Researcher: The target is the poly(3-hydroxyalkanoate) polymerase subunit PhaE: MDINLKKPKKSDLDSLASTIKTFGAVTTPYLENAISFSNLYKTTGLESYRKEAIENVNSFEHIMRLYSVSLQEMLKDLTGFIKETVKEITYDSLSGEFHDRLEGLLEETTRPIDLSYLKTYKEYMENLKEDKSGYRENVKLLEKTKEDFYNYIKNTSSNLSDVIKSLFTEE

The starting minibinder is: MKKKEKKKELKKLIKINAYVVFNSALELLKLFQKFSKTGNEKEFLKDFSKIMSEYRKNKKIIEEKAKKVMQ

Co-folded model of the target and the binder:
Amino acid sequence: MDINLKKPKKSDLDSLASTIKTFGAVTTPYLENAISFSNLYKTTGLESYRKEAIENVNSFEHIMRLYSVSLQEMLKDLTGFIKETVKEITYDSLSGEFHDRLEGLLEETTRPIDLSYLKTYKEYMENLKEDKSGYRENVKLLEKTKEDFYNYIKNTSSNLSDVIKSLFTEE
Amino acid sequence: MKKKEKKKELKKLIKINAYVVFNSALELLKLFQKFSKTGNEKEFLKDFSKIMSEYRKNKKIIEEKAKKVMQ
């Protein structure tokens, strides 16, 4: 990569902010596969479908942790960089509103994505007995995780957009 | 370097850093969208590592430039 980074135009930043904010219904095939294999297991009773469902959930968890950790890394780096350089700028020039938005972004984006529904789903599937009476509610946990993932992407993208807009409107 | 010039350069580096973070986050989201269509985990992990490696390289360049300005 070229190491001579150039100052972005305002239009470049506005375009990125708009694009990120509109990134919404991002799903992985792993959750769709897990839902499908869960339904096939209910219909057929075949253990290979149960195992495939669990494996797809494990794969989704792995990939989601990679994304969440990387986003947190970048945002912690950015907020730390801004705090360090503000000390050198001496500063009444940055508004209290900007500082509040920056702290809010850090709090919002450093929360881990909640994967507790997947843990509950896997515990049910791993310990499943002949009585499948809780099956429908357990599969709904995968659907709830899809919603939580969508909301996580939407909220973090919107918060990023808001911080970038507030950073450049202080002029 | 004069105080006014130092302030201007540090503000410039903040904008560059924000752009790098924003662009890297967008690249990760695009990769997620591509993966949701292909299901190719090996390619996803390779591209993910490449995006993060480029981010970390750019971060180090920005930090080095800021240290020189703050000297």

Modeller: All structures and binding outcomes here are computed predictions, not measurements.

Researcher: How does the binder fare with V21L, E41H and I62Q?

Modeller: This mutant is predicted to bind more weakly than the starting design. Binder L21 keeps target M74 and L78 and adds L16. However, H41 trades a hydrogen bond to target Y30 for packing against H62, and polar Q62 leaves target L5 and F81. Those losses may outweigh the leucine's extra reach.

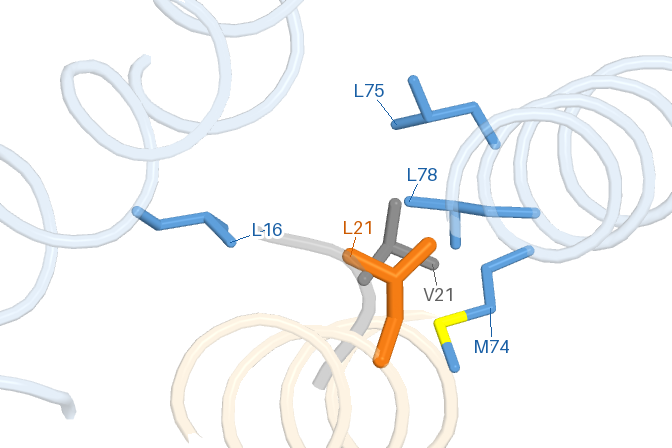
V21L is shown with target L16, M74, L75 and L78, with the old side chain gray, the new one orange and target residues blue. Only one of the repeated predictions is pictured each time, with dashes for its possible hydrogen bonds; the text goes by what most predictions agree on, which may be fewer bonds.

Researcher: What about L28G, L29F and K59R?

Modeller: The modelled interface deteriorates sharply. Binder F29 reaches target L16, T19, I20 and L71 while losing I153, and R59 preserves the salt bridge to target D77. G28 gives up target Y67, and glycine may also loosen the helix, though its effect isn't isolated.

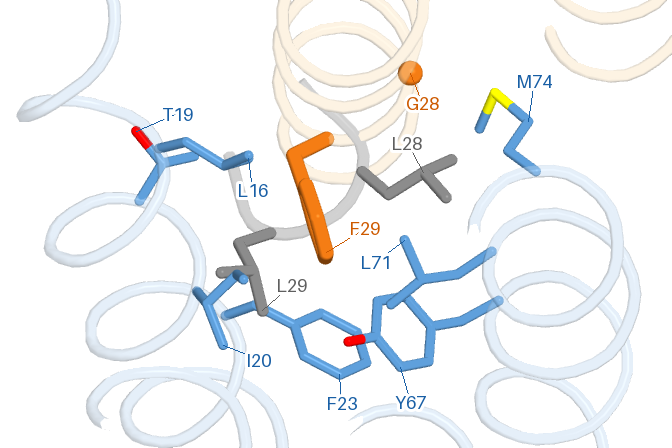
L29F and L28G appear with target residues including I20, F23, Y67 and L71.

Researcher: And L26I, Y55N and K59W?

Modeller: Predicted binding is much weaker. Binder I26 loses the leucine's packing against target L16 and T19. Target D77 loses both its hydrogen bond from Y55 and its salt bridge from K59, with W59 lying against target F81 instead. Leaving that carboxylate without its partners is plausibly costly.

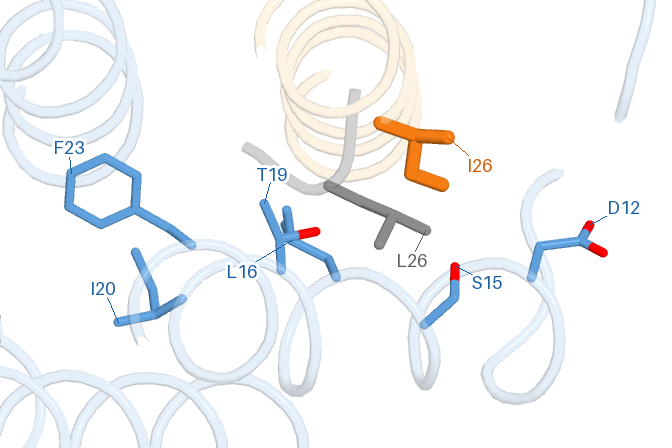
L26I is shown near target D12, S15, L16 and T19.

Researcher: What happens with L29K, F35Y and S36R?

Modeller: Predicted binding is about the same, so the starting design remains the current lead. Binder K29 exchanges target F23, Y67 and I153 for T22, Y35 has no lasting contact, and R36 loses the serine's hydrogen bond to the target T27 backbone. A new salt bridge joins binder K11 to target E170, but the contacts don't readily explain why so much lost packing is tolerated.

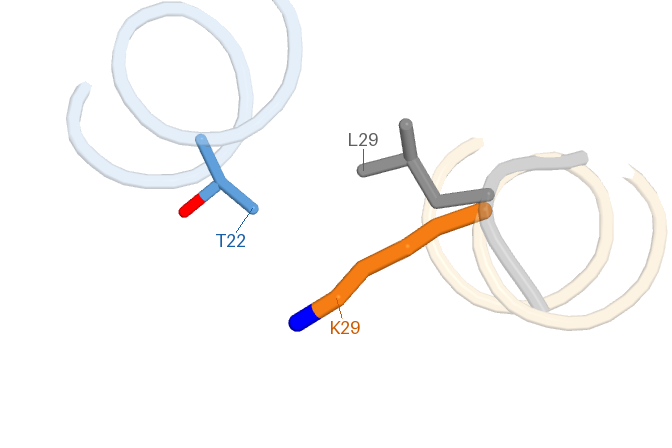
L29K appears beside target T22, with the old binder laid onto the new pose.

Researcher: How do A18R and L45I compare?

Modeller: They are expected to reduce affinity. Binder R18 keeps target L78, reaches L167 and F168, and forms a salt bridge with E170, while I45 loses a marginal contact. The binder also shifts, breaking its K59 salt bridge to target D77. Accommodating the long arginine may disturb the fit elsewhere.

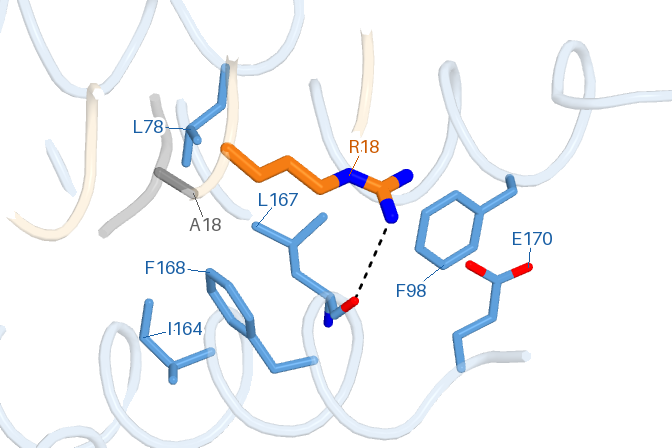
A18R is shown among target L78, L167, F168 and E170.

Researcher: What does pairing F35Y with Y55L do?

Modeller: That mutant underperforms badly in silico. Binder Y35 leaves target P29 and Y30 and hydrogen-bonds to H62. Binder L55 still meets target M74 but has no hydroxyl to offer D77, which suggests that hydrophobic contact alone is insufficient at position 55.

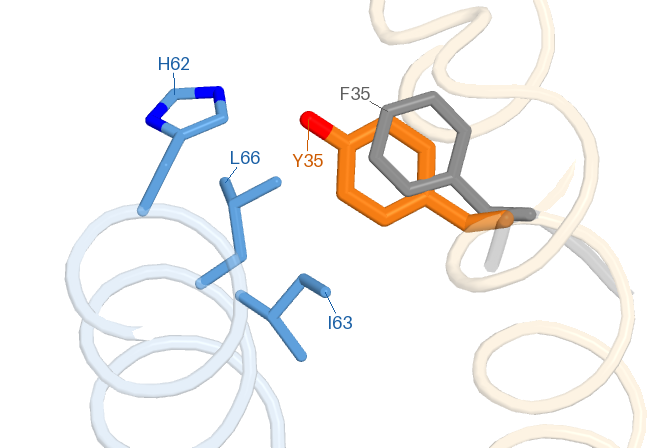
F35Y appears with target H62, I63 and L66, the old binder overlaid on the new pose.

Researcher: And V20P with L29K?

Modeller: Expected affinity is essentially unchanged. Binder V20 only grazes target L5, and proline makes no stable contact. The pose shifts, with K29 hydrogen-bonding to target S18 and resting against T19 and T22. These polar partners may suit lysine, though they don't explain why a helix-disrupting proline is tolerated.

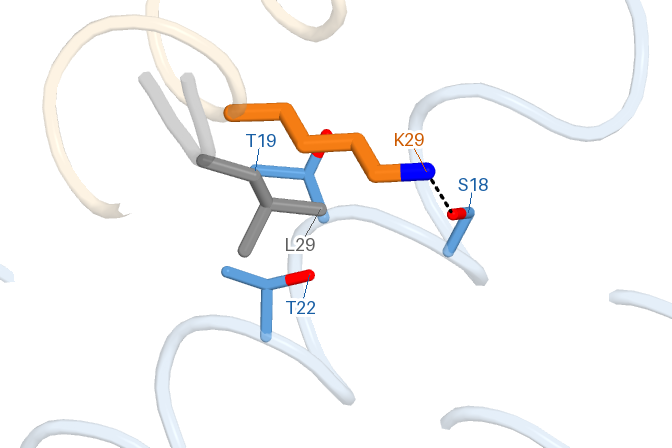
L29K is shown with target S18, T19 and T22, the old binder superimposed on the new pose.

Researcher: What comes of A25D and L26K?

Modeller: Predicted binding is weaker. Binder A25 sits near hydrophobic target L71, M74 and L160. In a shifted pose, D25 instead hydrogen-bonds to target S15 and T19, and K26 pairs with target D12. Satisfying the new charges may pull the binder out of place, since its contacts with target I82 and I89 suffer.

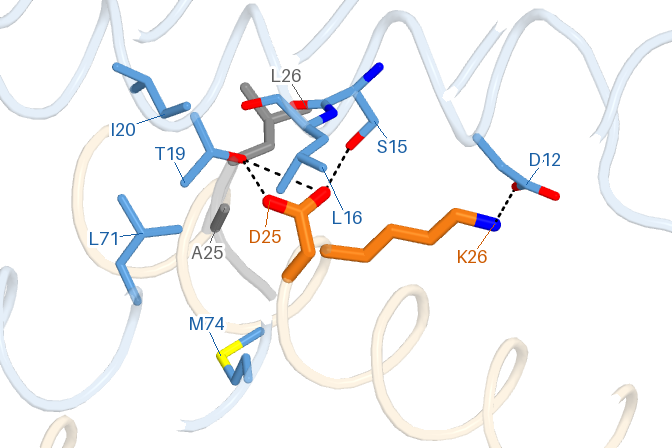
A25D and L26K appear with target D12, S15, L16 and T19.

Researcher: How about L13A and L29M?

Modeller: They are expected to reduce affinity substantially. Binder A13 still touches target F81, and M29 keeps target F23 and Y67 while exchanging I153 for T19 and I20. Alanine presumably covers less of the F81 ring, but the contacts don't account for so large a drop.

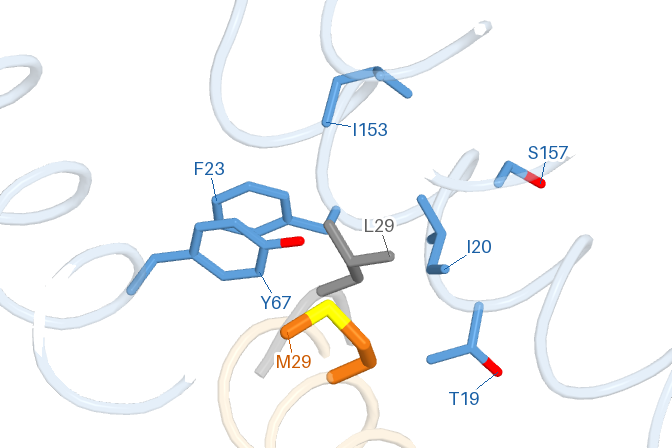
L29M is shown among target T19, I20, F23, Y67 and I153.

Researcher: What is the effect of L10V, F48L and N58Q?

Modeller: This mutant is predicted to bind far more weakly. Binder V10 loses target E88, L48 loses target S70, and Q58 no longer rests on target L5. The smaller side chains at 10 and 48 may loosen packing at widely separated parts of the interface.

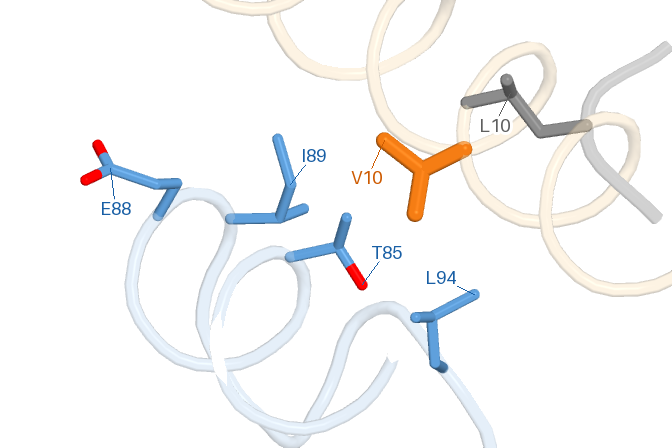
L10V appears with target T85, E88, I89 and L94.

Researcher: And L28H, K59P and I62L?

Modeller: The modelled interface deteriorates severely, and no reliable pose emerges. In the current lead, L28 meets target Y67, K59 pairs with target D77, and I62 contacts target L5 and F81. Proline removes the charge and could distort the second helix, but the new contacts are unknown.

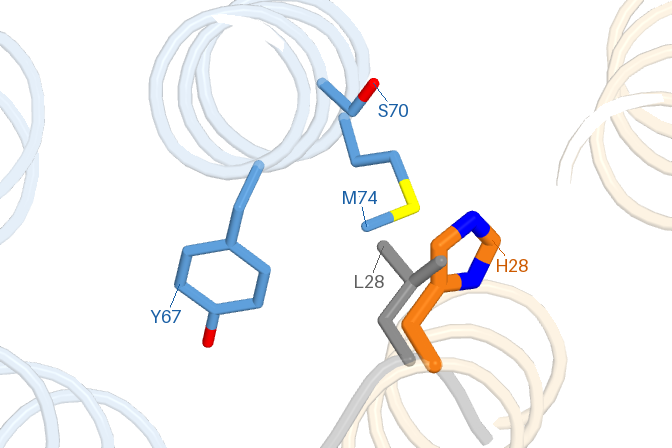
L28H is shown near target Y67, S70 and M74, with the mutant laid onto the earlier design's pose.

Researcher: What about F32V, M52V and A66I?

Modeller: Predicted binding is far weaker, again without a trustworthy pose. Originally, binder F32 contacts target I63, Y67 and F149, M52 contacts target S70 and M74, and A66 meets target F81. All three replacements are beta-branched, which might compromise both the helices and their packing.

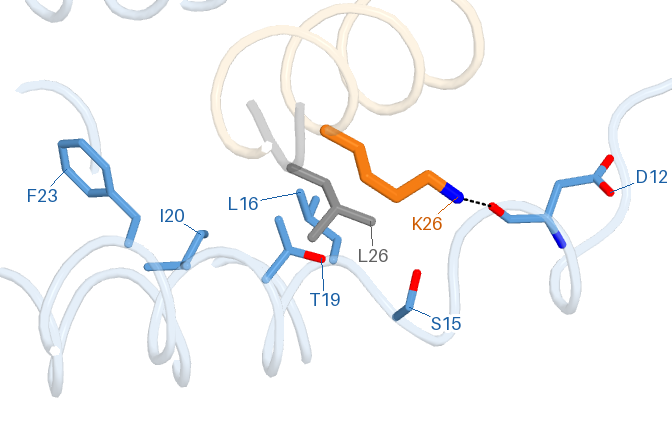
The F32V discussion is accompanied by a close-up of L26K with target D12, L16 and T19.

Researcher: How do I16L, L26K and F48Y fare?

Modeller: They leave predicted affinity roughly level. Binder L16 moves from target L5 to P8, and Y48 retains target S70 but not L66. Binder K26 keeps target L16 and T19 while hydrogen-bonding to the D12 backbone, so lysine's hydrocarbon stem seems able to stand in for leucine.

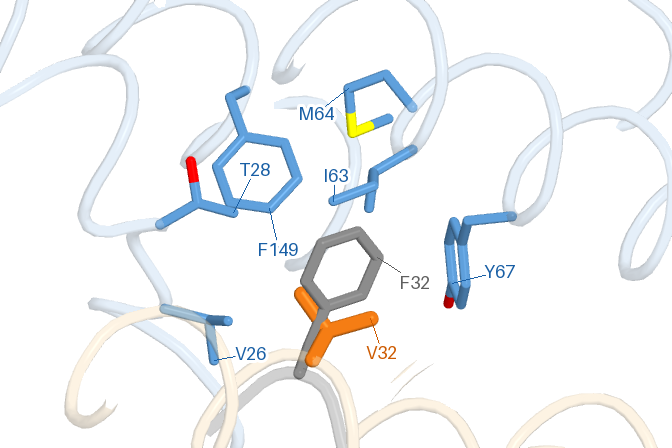
F32V is shown with target I63, Y67 and F149, the mutant placed on the earlier design's pose.

Researcher: What happens with A25N and F35Y?

Modeller: This mutant outperforms the starting design in silico and becomes the current lead. Where alanine makes only glancing contacts, binder N25 hydrogen-bonds to target Y67 and S157 and lies against L160. Y35 merely brushes target P29. The neutral amide finding two hydroxyls is the likelier explanation, though neither substitution is tested alone.

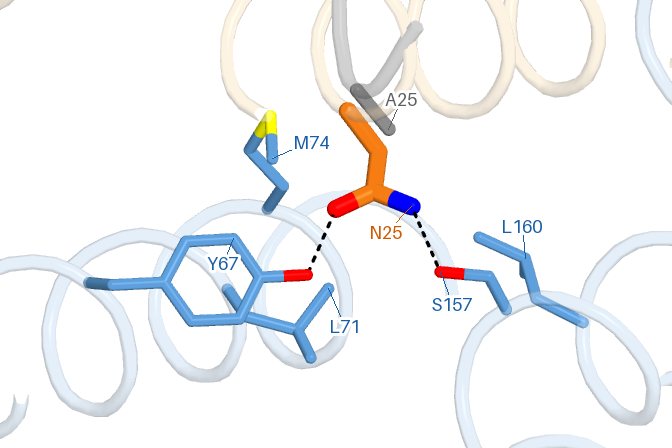
A25N appears with target Y67, L71, M74, S157 and L160.

Researcher: On that background, what do K11L, R15 in place of lysine (K15R) and F32L do?

Modeller: They are expected to enhance affinity, and all are carried forward. Binder K11 hardly reaches target I89, whereas L11 nestles against I89 and F168. R15 contacts target P8 and F168, still near the like-charged K7. L32 keeps target I63 and Y67 but loses F23, T28 and F149, and N25 loses its bond to target S157. The hydrophobic gain at 11 may compensate.

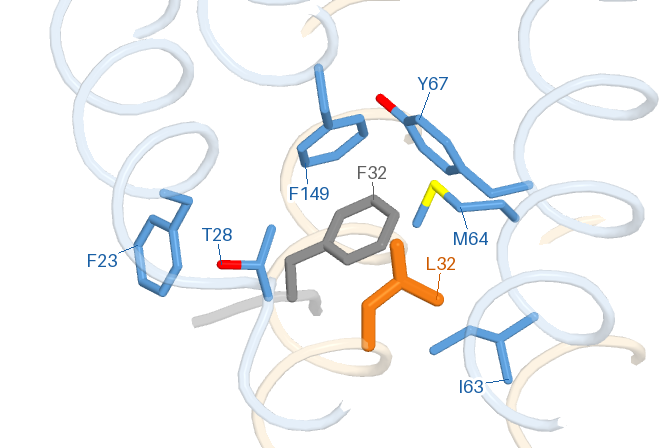
F32L is shown with target F23, T28, I63, Y67 and F149.

Researcher: And adding Y55M and R56N?

Modeller: Predicted binding is much weaker than for the current lead. Binder M55 retains target M74 but loses the hydrogen bond to D77, and N56 loses the salt bridge to target E73. The pose shifts, suggesting that these acidic residues help position the second helix.

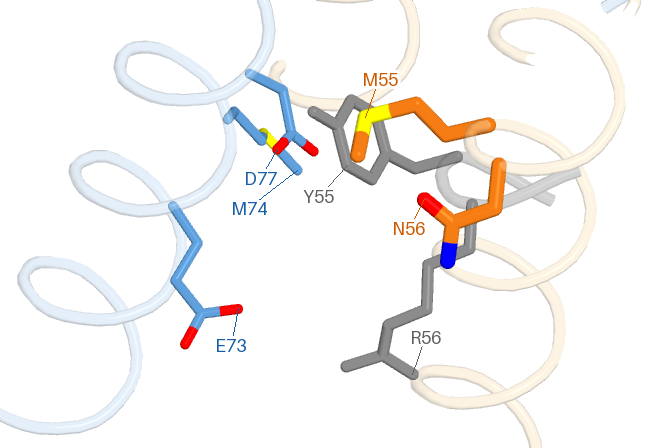
Y55M and R56N appear with target E73, M74 and D77.

Researcher: Which design comes out best overall?

Modeller: The strongest predicted binder carries K11L, K15R, A25N, F32L and F35Y: MKKKEKKKELLKLIRINAYVVFNSNLELLKLLQKYSKTGNEKEFLKDFSKIMSEYRKNKKIIEEKAKKVMQ

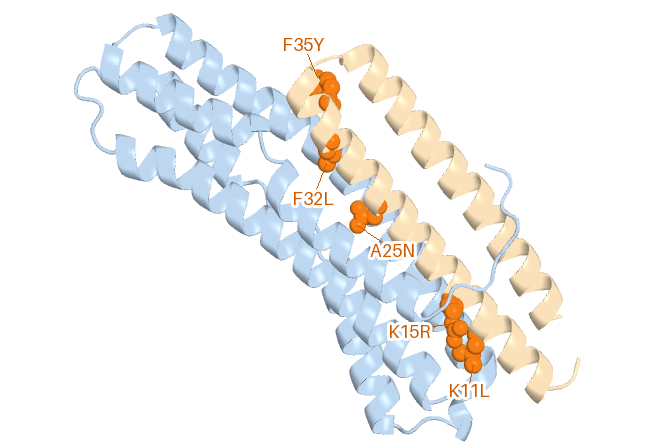
The final complex shows the target in pale blue and the binder in pale orange, with side chains that differ from the start as orange spheres.

Researcher: What does this target want from a binder?

Modeller: The predictions favor a long hydrophobic face on the first helix. Binder L10, L11, L13 and I14 cover the target patch around F81, I89 and F168, V21 and F22 meet target L78 and L16, and L28, L29 and L32 surround target Y67. Within that face, they favor neutral asparagine at 25, hydrogen-bonded to Y67.

On the second helix, they favor an aromatic residue at 48 against target S70, tyrosine at 55 spanning target M74 and D77, and positive charges at 56 and 59 for target E73 and D77. Every mutant replacing Y55 is predicted to bind far more weakly.

They disfavor charge at binder positions 18 and 25, glycine at 28 and proline at 59, while lysine can be tolerated at 26 or 29. Because the substitutions come in groups, each of these preferences remains an inference.